# Nanobody design against an oomycete HhH-GPD domain-containing protein

Target, an HhH-GPD domain-containing protein from Oomycota (possibly a single domain of it): MATTLWGAADEAAWASAWASYDSVLASVQKSELAELDGWYLASFPPILRAREPEPFVQKQELQRLMEWKLKKGKWRPQLMKFVAGLGESDVEQASRDAFKRLKAGDLRAATEALCTLKGVGPATASAVLAAHDQSAPFMADEALEAIAGVIGPRKYTLPHFLSFAEQLRAKAEWLNEQRAANDDEKAGATEVWTAQRVQLCLYAAAHAGAAAAPVNKKTKAPSPAAKRQREKTTTPPSAKKKEKKVKDENAEEQDRPLRRSQRKRQSPTP

Starting nanobody (VHH, 114 residues): QVQLVESGGGLVQAGGSLRLSCAASGSTISRFDNGWYRQAPGKQRELVAAILIDGKIAYADSVKGRFTLSRDNAKNTVYLQMNSLKPEDTAVYYCNVFRGGNYWGQGTQVTVSS

This is the structural model for those sequences.
């Protein structure tokens, strides 16, 4: 269903999936999820973007974001403990750095800046970035599964996130081009489709089943970025056992902190 | 160019009500996120209420149940009905439209006396 939406030939299927998002979320019927999701999607972005002189995240906001993420996905209370133990100034500084690098177009560096926080891996970092800039999508399981045929099986690594974001950004760009060709000659600069909205549509398609719009064309519209990702990160041939043995639920790996204790050295200059 | 004009601020006793208005020109506000923020002296500007392009409305926790945001698309105007006002609500209130960046009005003072 979400893989069907990914291959849809036109914007109408995507617009239908977006229109279904609220009803699909309500159908999940988890206590407090609707309130947390409403805060994350509707309150948190305007809060962040109005901060002067620059955006940043407060510790209690990161805690609420983690609660949202774990309630919407798989509950992992150890991550709540890590976030509860973070210093307020550390959260604010890391998020300032991340948003600055994101504004400069450096998604890798933005994600790394957030991953200096213990308990914050690429998935949680992506949720923070997406709240500020919807061209950086949240790395949600439903969207990862929807494009696994393009970028490989679900992984929670930084390189995989970058491939994921590239695909969703390219899809959003394609959708905006379909809109512009049809009727949007007026509005001036508002882009309706963002990588984050693409992610939310894939969530809706994965959970609704019946909400997926019928895909009627064989013309698969694969993401243009899929052909351009240049990196076939070399699949490590040896220690194959690790990811194979734990591939059923990579819960502890989804938000595992980056190994490079960032306090020591950030730059990998050889 | 987007222009935003706030009105409706003033002095009111605690427990009273005010209604703020923000008339927009140069942009159709229903096509963008918009809302109200406030700033007390020496404090950071904070969200009060926002209405997003998809119609969702967000409120700050401190105002839920007391403030109501609404929008009149025909008048290109956003409103903030403020009931049960408290001295802690004293601030300059700013209308906002987010269209690739923040557009702010000049602000209207709300003063709640005890």
């Amino acid at each position: 269903m979400a893989t069907t939406l990914w291959g849809a030939a036109d914007e109408a299927a995507w617009a239908s999936a977006w229109a279904s998002y609220d009803s699909v979320l309500a159908s999940v019927q988890k206590s407090e999820l609707a309130e947390l999701d409403g805060w994350y999607l509707a309150s948190f972005p305007p809060i962040l973007r109005a901060r002067e002189p620059e955006p940043f995240v407060q510790k209690q906001e990161l805690q609420r974001l983690m609660e949202w993420k774990l309630k919407k996905g798989k509950w992992r209370p150890q991550l709540m403990k890590f976030v509860a133990g973070l210093g307020e100034s550390d959260v604010e500084q890391a998020s300032r750095d991340a948003f600055k690098r994101l504004k400069a177009g450096d998604l890798r560096a933005a994600t790394e800046a957030l991953c200096t926080l213990k308990g914050v891996g690429p998935a949680t970092a992506s949720a923070v970035l997406a709240a500020h800039d919807q061209s950086a999508p949240f790395m949600a399981d439903e969207a990862l599964e929807a494009i696994a045929g393009v970028i490989g099986p679900r992984k929670y690594t930084l390189p995989h996130f970058l491939s994921f974001a590239e695909q969703l950004r390219a899809k959003a760009e394609w959708l905006n081009e379909q809109r512009a060709a049809n009727d949007d000659e007026k509005a001036g600069a508002t882009e309706v489709w963002t990588a984050q909205r693409v992610q939310l549509c894939l969530y809706a398609a994965a959970h609704a089943g019946a909400a997926a719009a019928p895909v009627n064309k064989k013309t698969k519209a694969p993401s243009p970025a899929a052909k351009r990702q240049r990196e076939k990160t070399t699949t490590p041939p040896s220690a194959k056992k690790k990811e194979k043995k734990v591939k059923d639920e990579n819960a502890e790996e989804q938000d595992r902190p980056l190994r490079r204790s960032q306090r020591k050295r950030q730059s990998p200059t050889p | 160019q987007v222009q935003l004009v706030e009105s409706g601020g003033g002095l009111v006793q605690a427990g009273g009500s005010l209604r703020l208005s923000c008339a927009a020109s140069g942009s159709t506000i229903s096509r963008f996120d918009n809302g109200w923020y406030r700033q007390a002296p020496g404090k950071q500007r904070e969200l009060v209420a926002a209405i997003l392009i998809d119609g969702k409305i967000a409120y700050a926790d401190s105002v839920k149940g007391r403030f109501t945001l609404s929008r009149d698309n025909a008048k290109n105007t956003v409103y903030l009905q403020m009931n049960s006002l408290k001295p802690e609500d004293t601030a300059v209130y700013y209308c906002n439209v987010f269209r690739g960046g923040n557009y702010w009005g000049q602000g209207t003072q709300v003063t709640v006396s005890s």

The site was a largely helical surface of the target, comprising Trp18, Asp22 and a stretch from Ala42 to Ala50. The nanobody's CDR2 lay against target Trp18, Asp22, Ala42, Ser43 and Pro46, while CDR1 and CDR3 converged on Arg49. Framework side chains covered target Pro46, Ile47 and Ala50.

Nothing here was measured: every structure was predicted, and every outcome was inferred from those predictions. Each variant was made from the best design so far, called the template, and compared with it. Numbering runs sequentially along each chain and follows no antibody scheme. All replacements were in the nanobody.

1. L52M and R99Y were made together. Leu52 in CDR2 had packed against target Ala42, while Arg99 in CDR3 had no lasting contact with the target. The variant scored below the template. Met52 still reached Ala42, and Tyr99 found no steady partner. Flexible methionine may have fitted less snugly than leucine, but the two effects could not be separated.

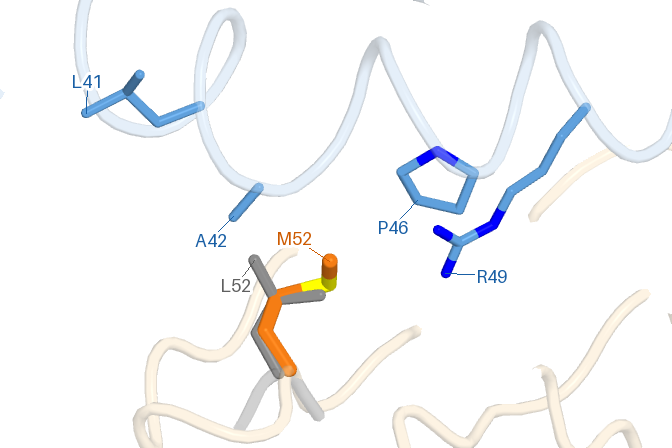
L52M beside target Leu41, Ala42, Pro46 and Arg49, with the old side chain in gray, the new one in orange and target residues in blue. Throughout, dashed lines are the polar contacts of just the one model drawn; the description keeps to bonds found in a majority of the models.

2. L52I moved the branch point of the side chain resting on target Ala42. This scored below the template. Ile52 kept that contact, and nanobody Arg31 even gained a hydrogen bond to the backbone of target Gly188, so the contacts did not explain the drop. Branching next to the backbone may have suited the position less well.

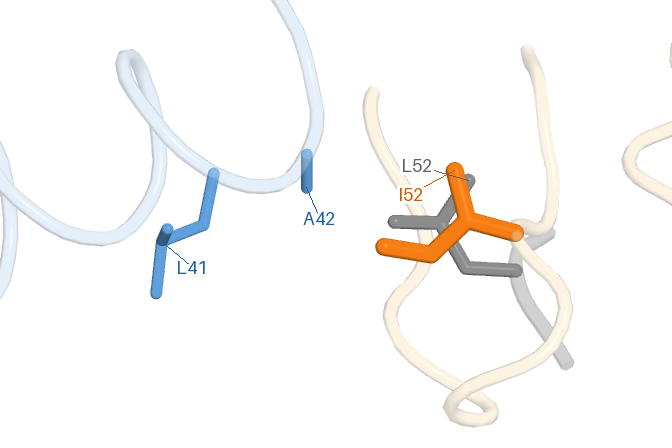
L52I with target Leu41 and Ala42.

3. K56P replaced the CDR2 lysine that formed a salt bridge with target Asp22. The resulting score fell below the template's. Pro56 lay against target Ala42, and the salt bridge was gone. Proline has little reach and restricts the backbone, and either property could have mattered as much as the missing charge.

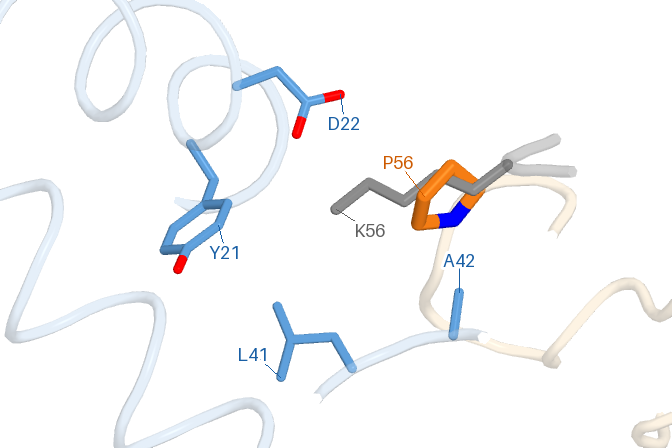
K56P with target Tyr21, Asp22, Leu41 and Ala42.

4. D33E and N102Q each lengthened a side chain by one methylene. Asp33 in CDR1 had packed against target Arg49 and formed a salt bridge with it, and Asn102 in CDR3 had hydrogen-bonded to that arginine's backbone. The pair scored far below the template, and the nanobody could no longer be placed reliably. The extra length may have upset the geometry around Arg49, though neither replacement could be blamed individually.

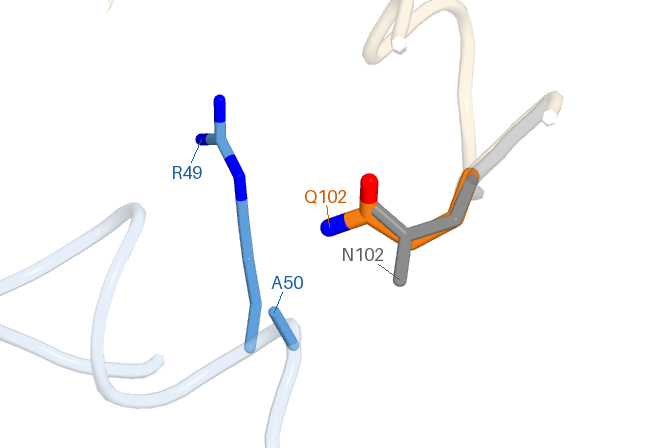
N102Q near target Arg49 and Ala50, with the variant overlaid on the template's pose.

5. F98L removed the CDR3 aromatic ring that lay against target Arg49. The variant came in far below the template. The nanobody adopted a different pose, in which Leu98 made no consistent contact with the target. A flat ring can offer arginine broad packing and cation–π attraction, which leucine probably could not reproduce.

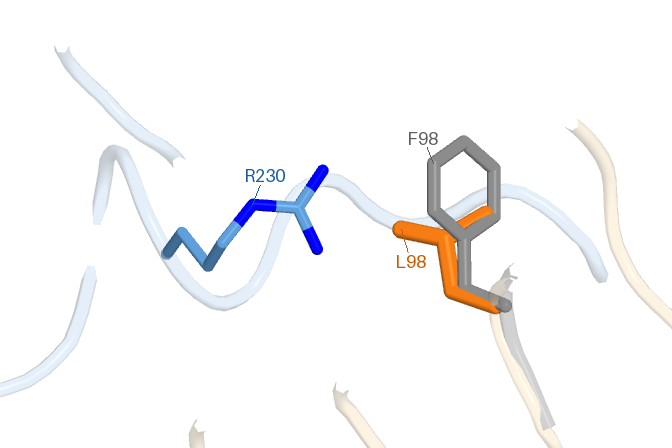
F98L near target Arg230, with the template overlaid on the variant's pose.

6. D33M put a nonpolar side chain in place of the aspartate paired with target Arg49. It scored far below the template, and no dependable pose emerged. Methionine is a poor hydrogen-bond acceptor, so the likely cost was leaving the arginine without a polar partner here.

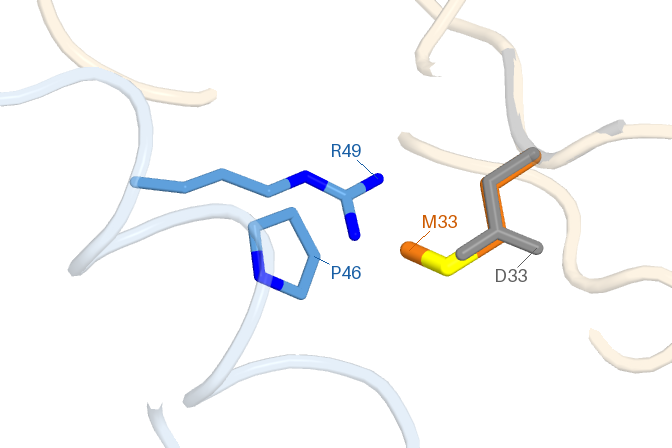
D33M near target Pro46 and Arg49, with the variant overlaid on the template's pose.

7. L52P exchanged the leucine on target Ala42 for proline. The score was below that of the template. Pro52 lost steady contact with the target and the pose shifted, bringing nanobody Leu47 against target Ser43. Since methionine and isoleucine had also appeared in lower-scoring variants, the position seemed to favor leucine's particular shape.

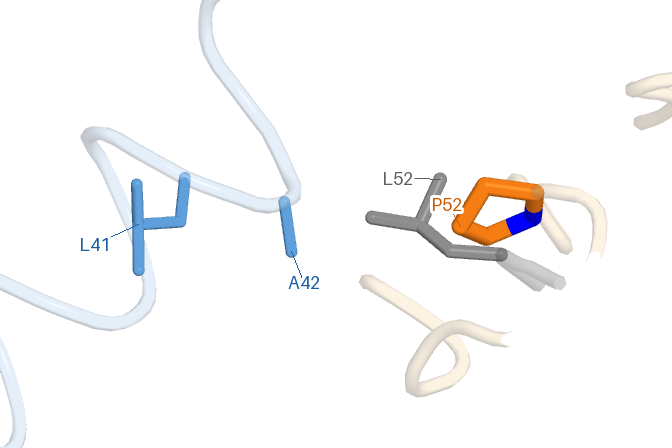
L52P with target Leu41 and Ala42.

8. A58T enlarged the CDR2 alanine that sat against target Ala42 and Ser43. This variant scored far below the template, with its placement on the target left uncertain. The chains probably approached too closely here to admit threonine's branched side chain.

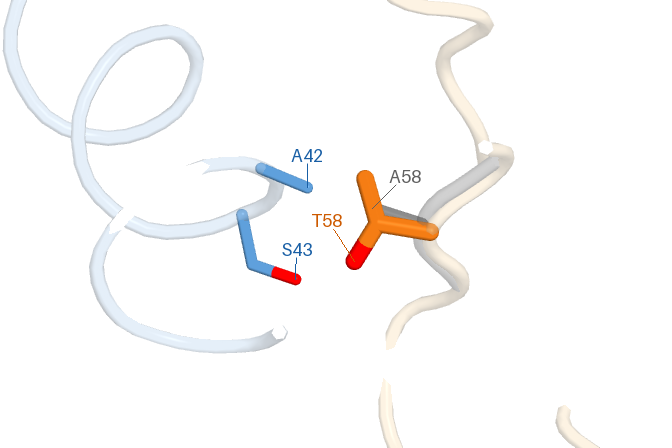
A58T near target Ala42 and Ser43, with the variant overlaid on the template's pose.

9. D54T changed the CDR2 aspartate that touched target Trp18. It scored above the template and was carried forward. Thr54 packed against the same tryptophan. A neutral side chain bearing a methyl group plausibly suited the indole ring better than a carboxylate, which is costly to shield from water.

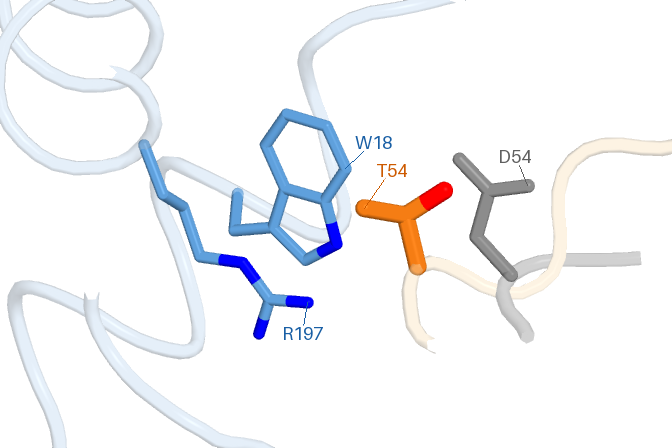
D54T with target Trp18 and Arg197.

10. F98Y added a hydroxyl to the ring on target Arg49. Scoring above the template, this variant took its place. Tyr98 stayed on the arginine, while nanobody Arg31 gained packing against target Val192, and nanobody Lys56 against target Tyr21. No hydrogen bond from the hydroxyl was evident, so the benefit may have come from a more favorable ring interaction or a subtle reseating of the nanobody.

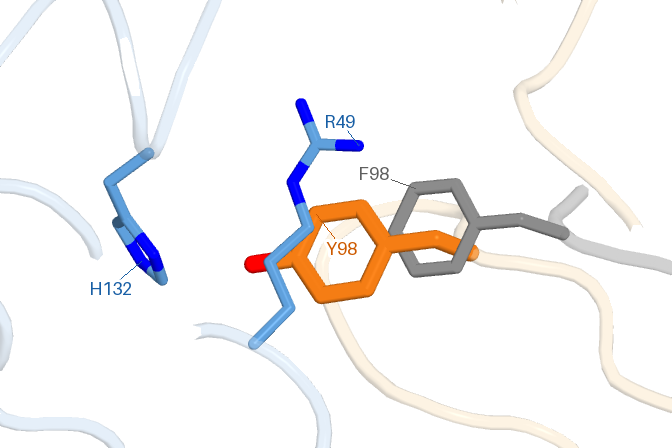
F98Y with target Arg49 and His132.

11. K56L replaced a lysine that by now packed against target Trp18, Tyr21 and Leu41 as well as pairing with Asp22. The variant scored about level with the template and was not kept. In a shifted pose, Leu56 retained Trp18 and Leu41 but lost Tyr21 and the salt bridge. Hydrophobic packing apparently could make up for the charge, provided the side chain reached this patch, as proline had not.

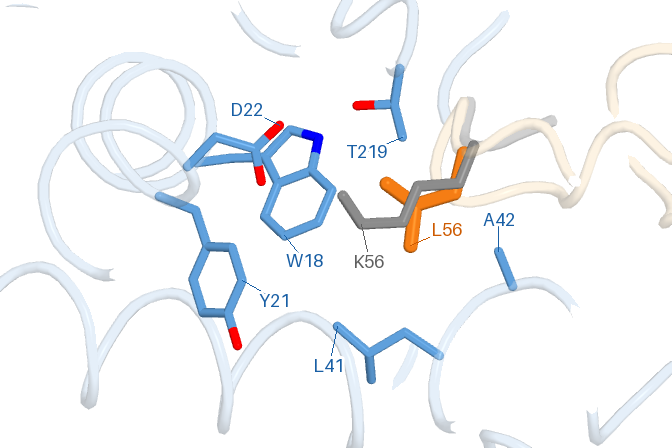
K56L with target Trp18, Tyr21, Asp22, Leu41, Ala42 and Thr219.

12. N34T and A58G were introduced together. Asn34 in CDR1 had no regular contact with the target, and Ala58 rested on target Ala42 and Ser43. The combination scored above the template and became the new one. Thr34 likewise had no steady partner, and Gly58 only grazed the two target residues. Nearby, nanobody Leu47 packed against target Ser43, the backbone of nanobody Tyr59 hydrogen-bonded to that serine, and nanobody Asp61 formed a salt bridge with target Arg64. The Arg31 contact with target Val192 was lost. Removing a methyl may have let the strand settle closer, consistent with A58T, but a contribution from Thr34 could not be excluded.

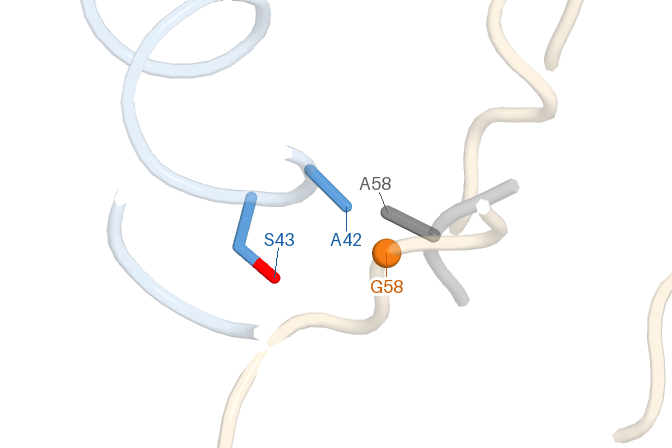
A58G with target Ala42 and Ser43.

13. Y59D altered the CDR2 residue whose backbone bonded to target Ser43. The score was essentially unchanged, and the template stayed. Asp59 made the same hydrogen bond, which, coming from the main chain, probably depended little on the side chain.

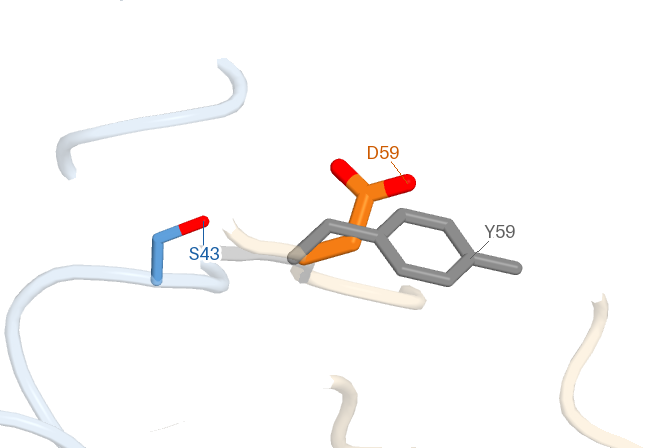
Y59D with target Ser43.

14. D33Q substituted a neutral amide for the aspartate salt-bridged to target Arg49. This scored on a par with the template and was not adopted. Gln33 hydrogen-bonded to Arg49 and packed against target Pro46, while nanobody Leu52 picked up target Pro45. Together with D33M, this suggested that a well-placed hydrogen-bond acceptor mattered more than charge. It also argued against length alone at position 33 explaining variant 4, although the template had changed since then.

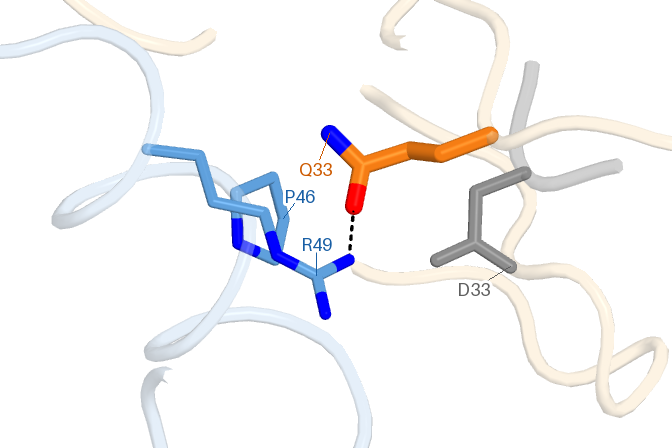
D33Q with target Pro46 and Arg49.

The best design was variant 12, which carried N34T, D54T, A58G and F98Y. It scored far above the starting nanobody, and its interface was predicted with confidence.

Final sequence: QVQLVESGGGLVQAGGSLRLSCAASGSTISRFDTGWYRQAPGKQRELVAAILITGKIGYADSVKGRFTLSRDNAKNTVYLQMNSLKPEDTAVYYCNVYRGGNYWGQGTQVTVSS

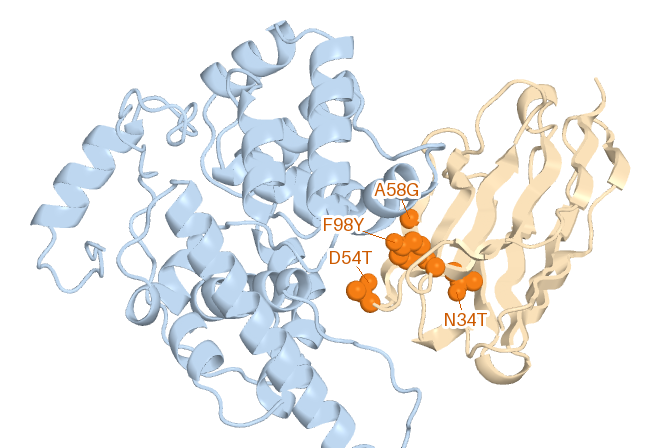
The final complex, with the target in pale blue, the nanobody in pale orange and side chains that differ from the start as orange spheres.

The predictions favored surrounding target Arg49 with an aromatic ring at nanobody position 98, preferably tyrosine, and a polar partner at 33, either aspartate or glutamine. Asn102 added a bond to the arginine's backbone. Along the target's Ala42–Ala50 stretch, they favored leucine at 52 and very little bulk at 58, with Tyr37 and Leu47 supplying framework contacts that were never varied. Near target Trp18, they preferred threonine to aspartate at 54 and accepted lysine or leucine at 56, while position 59 tolerated a very different side chain. The choices they disfavored were leucine at 98, methionine at 33, D33E combined with N102Q, threonine at 58, isoleucine at 52, L52M combined with R99Y, and proline at 52 or 56.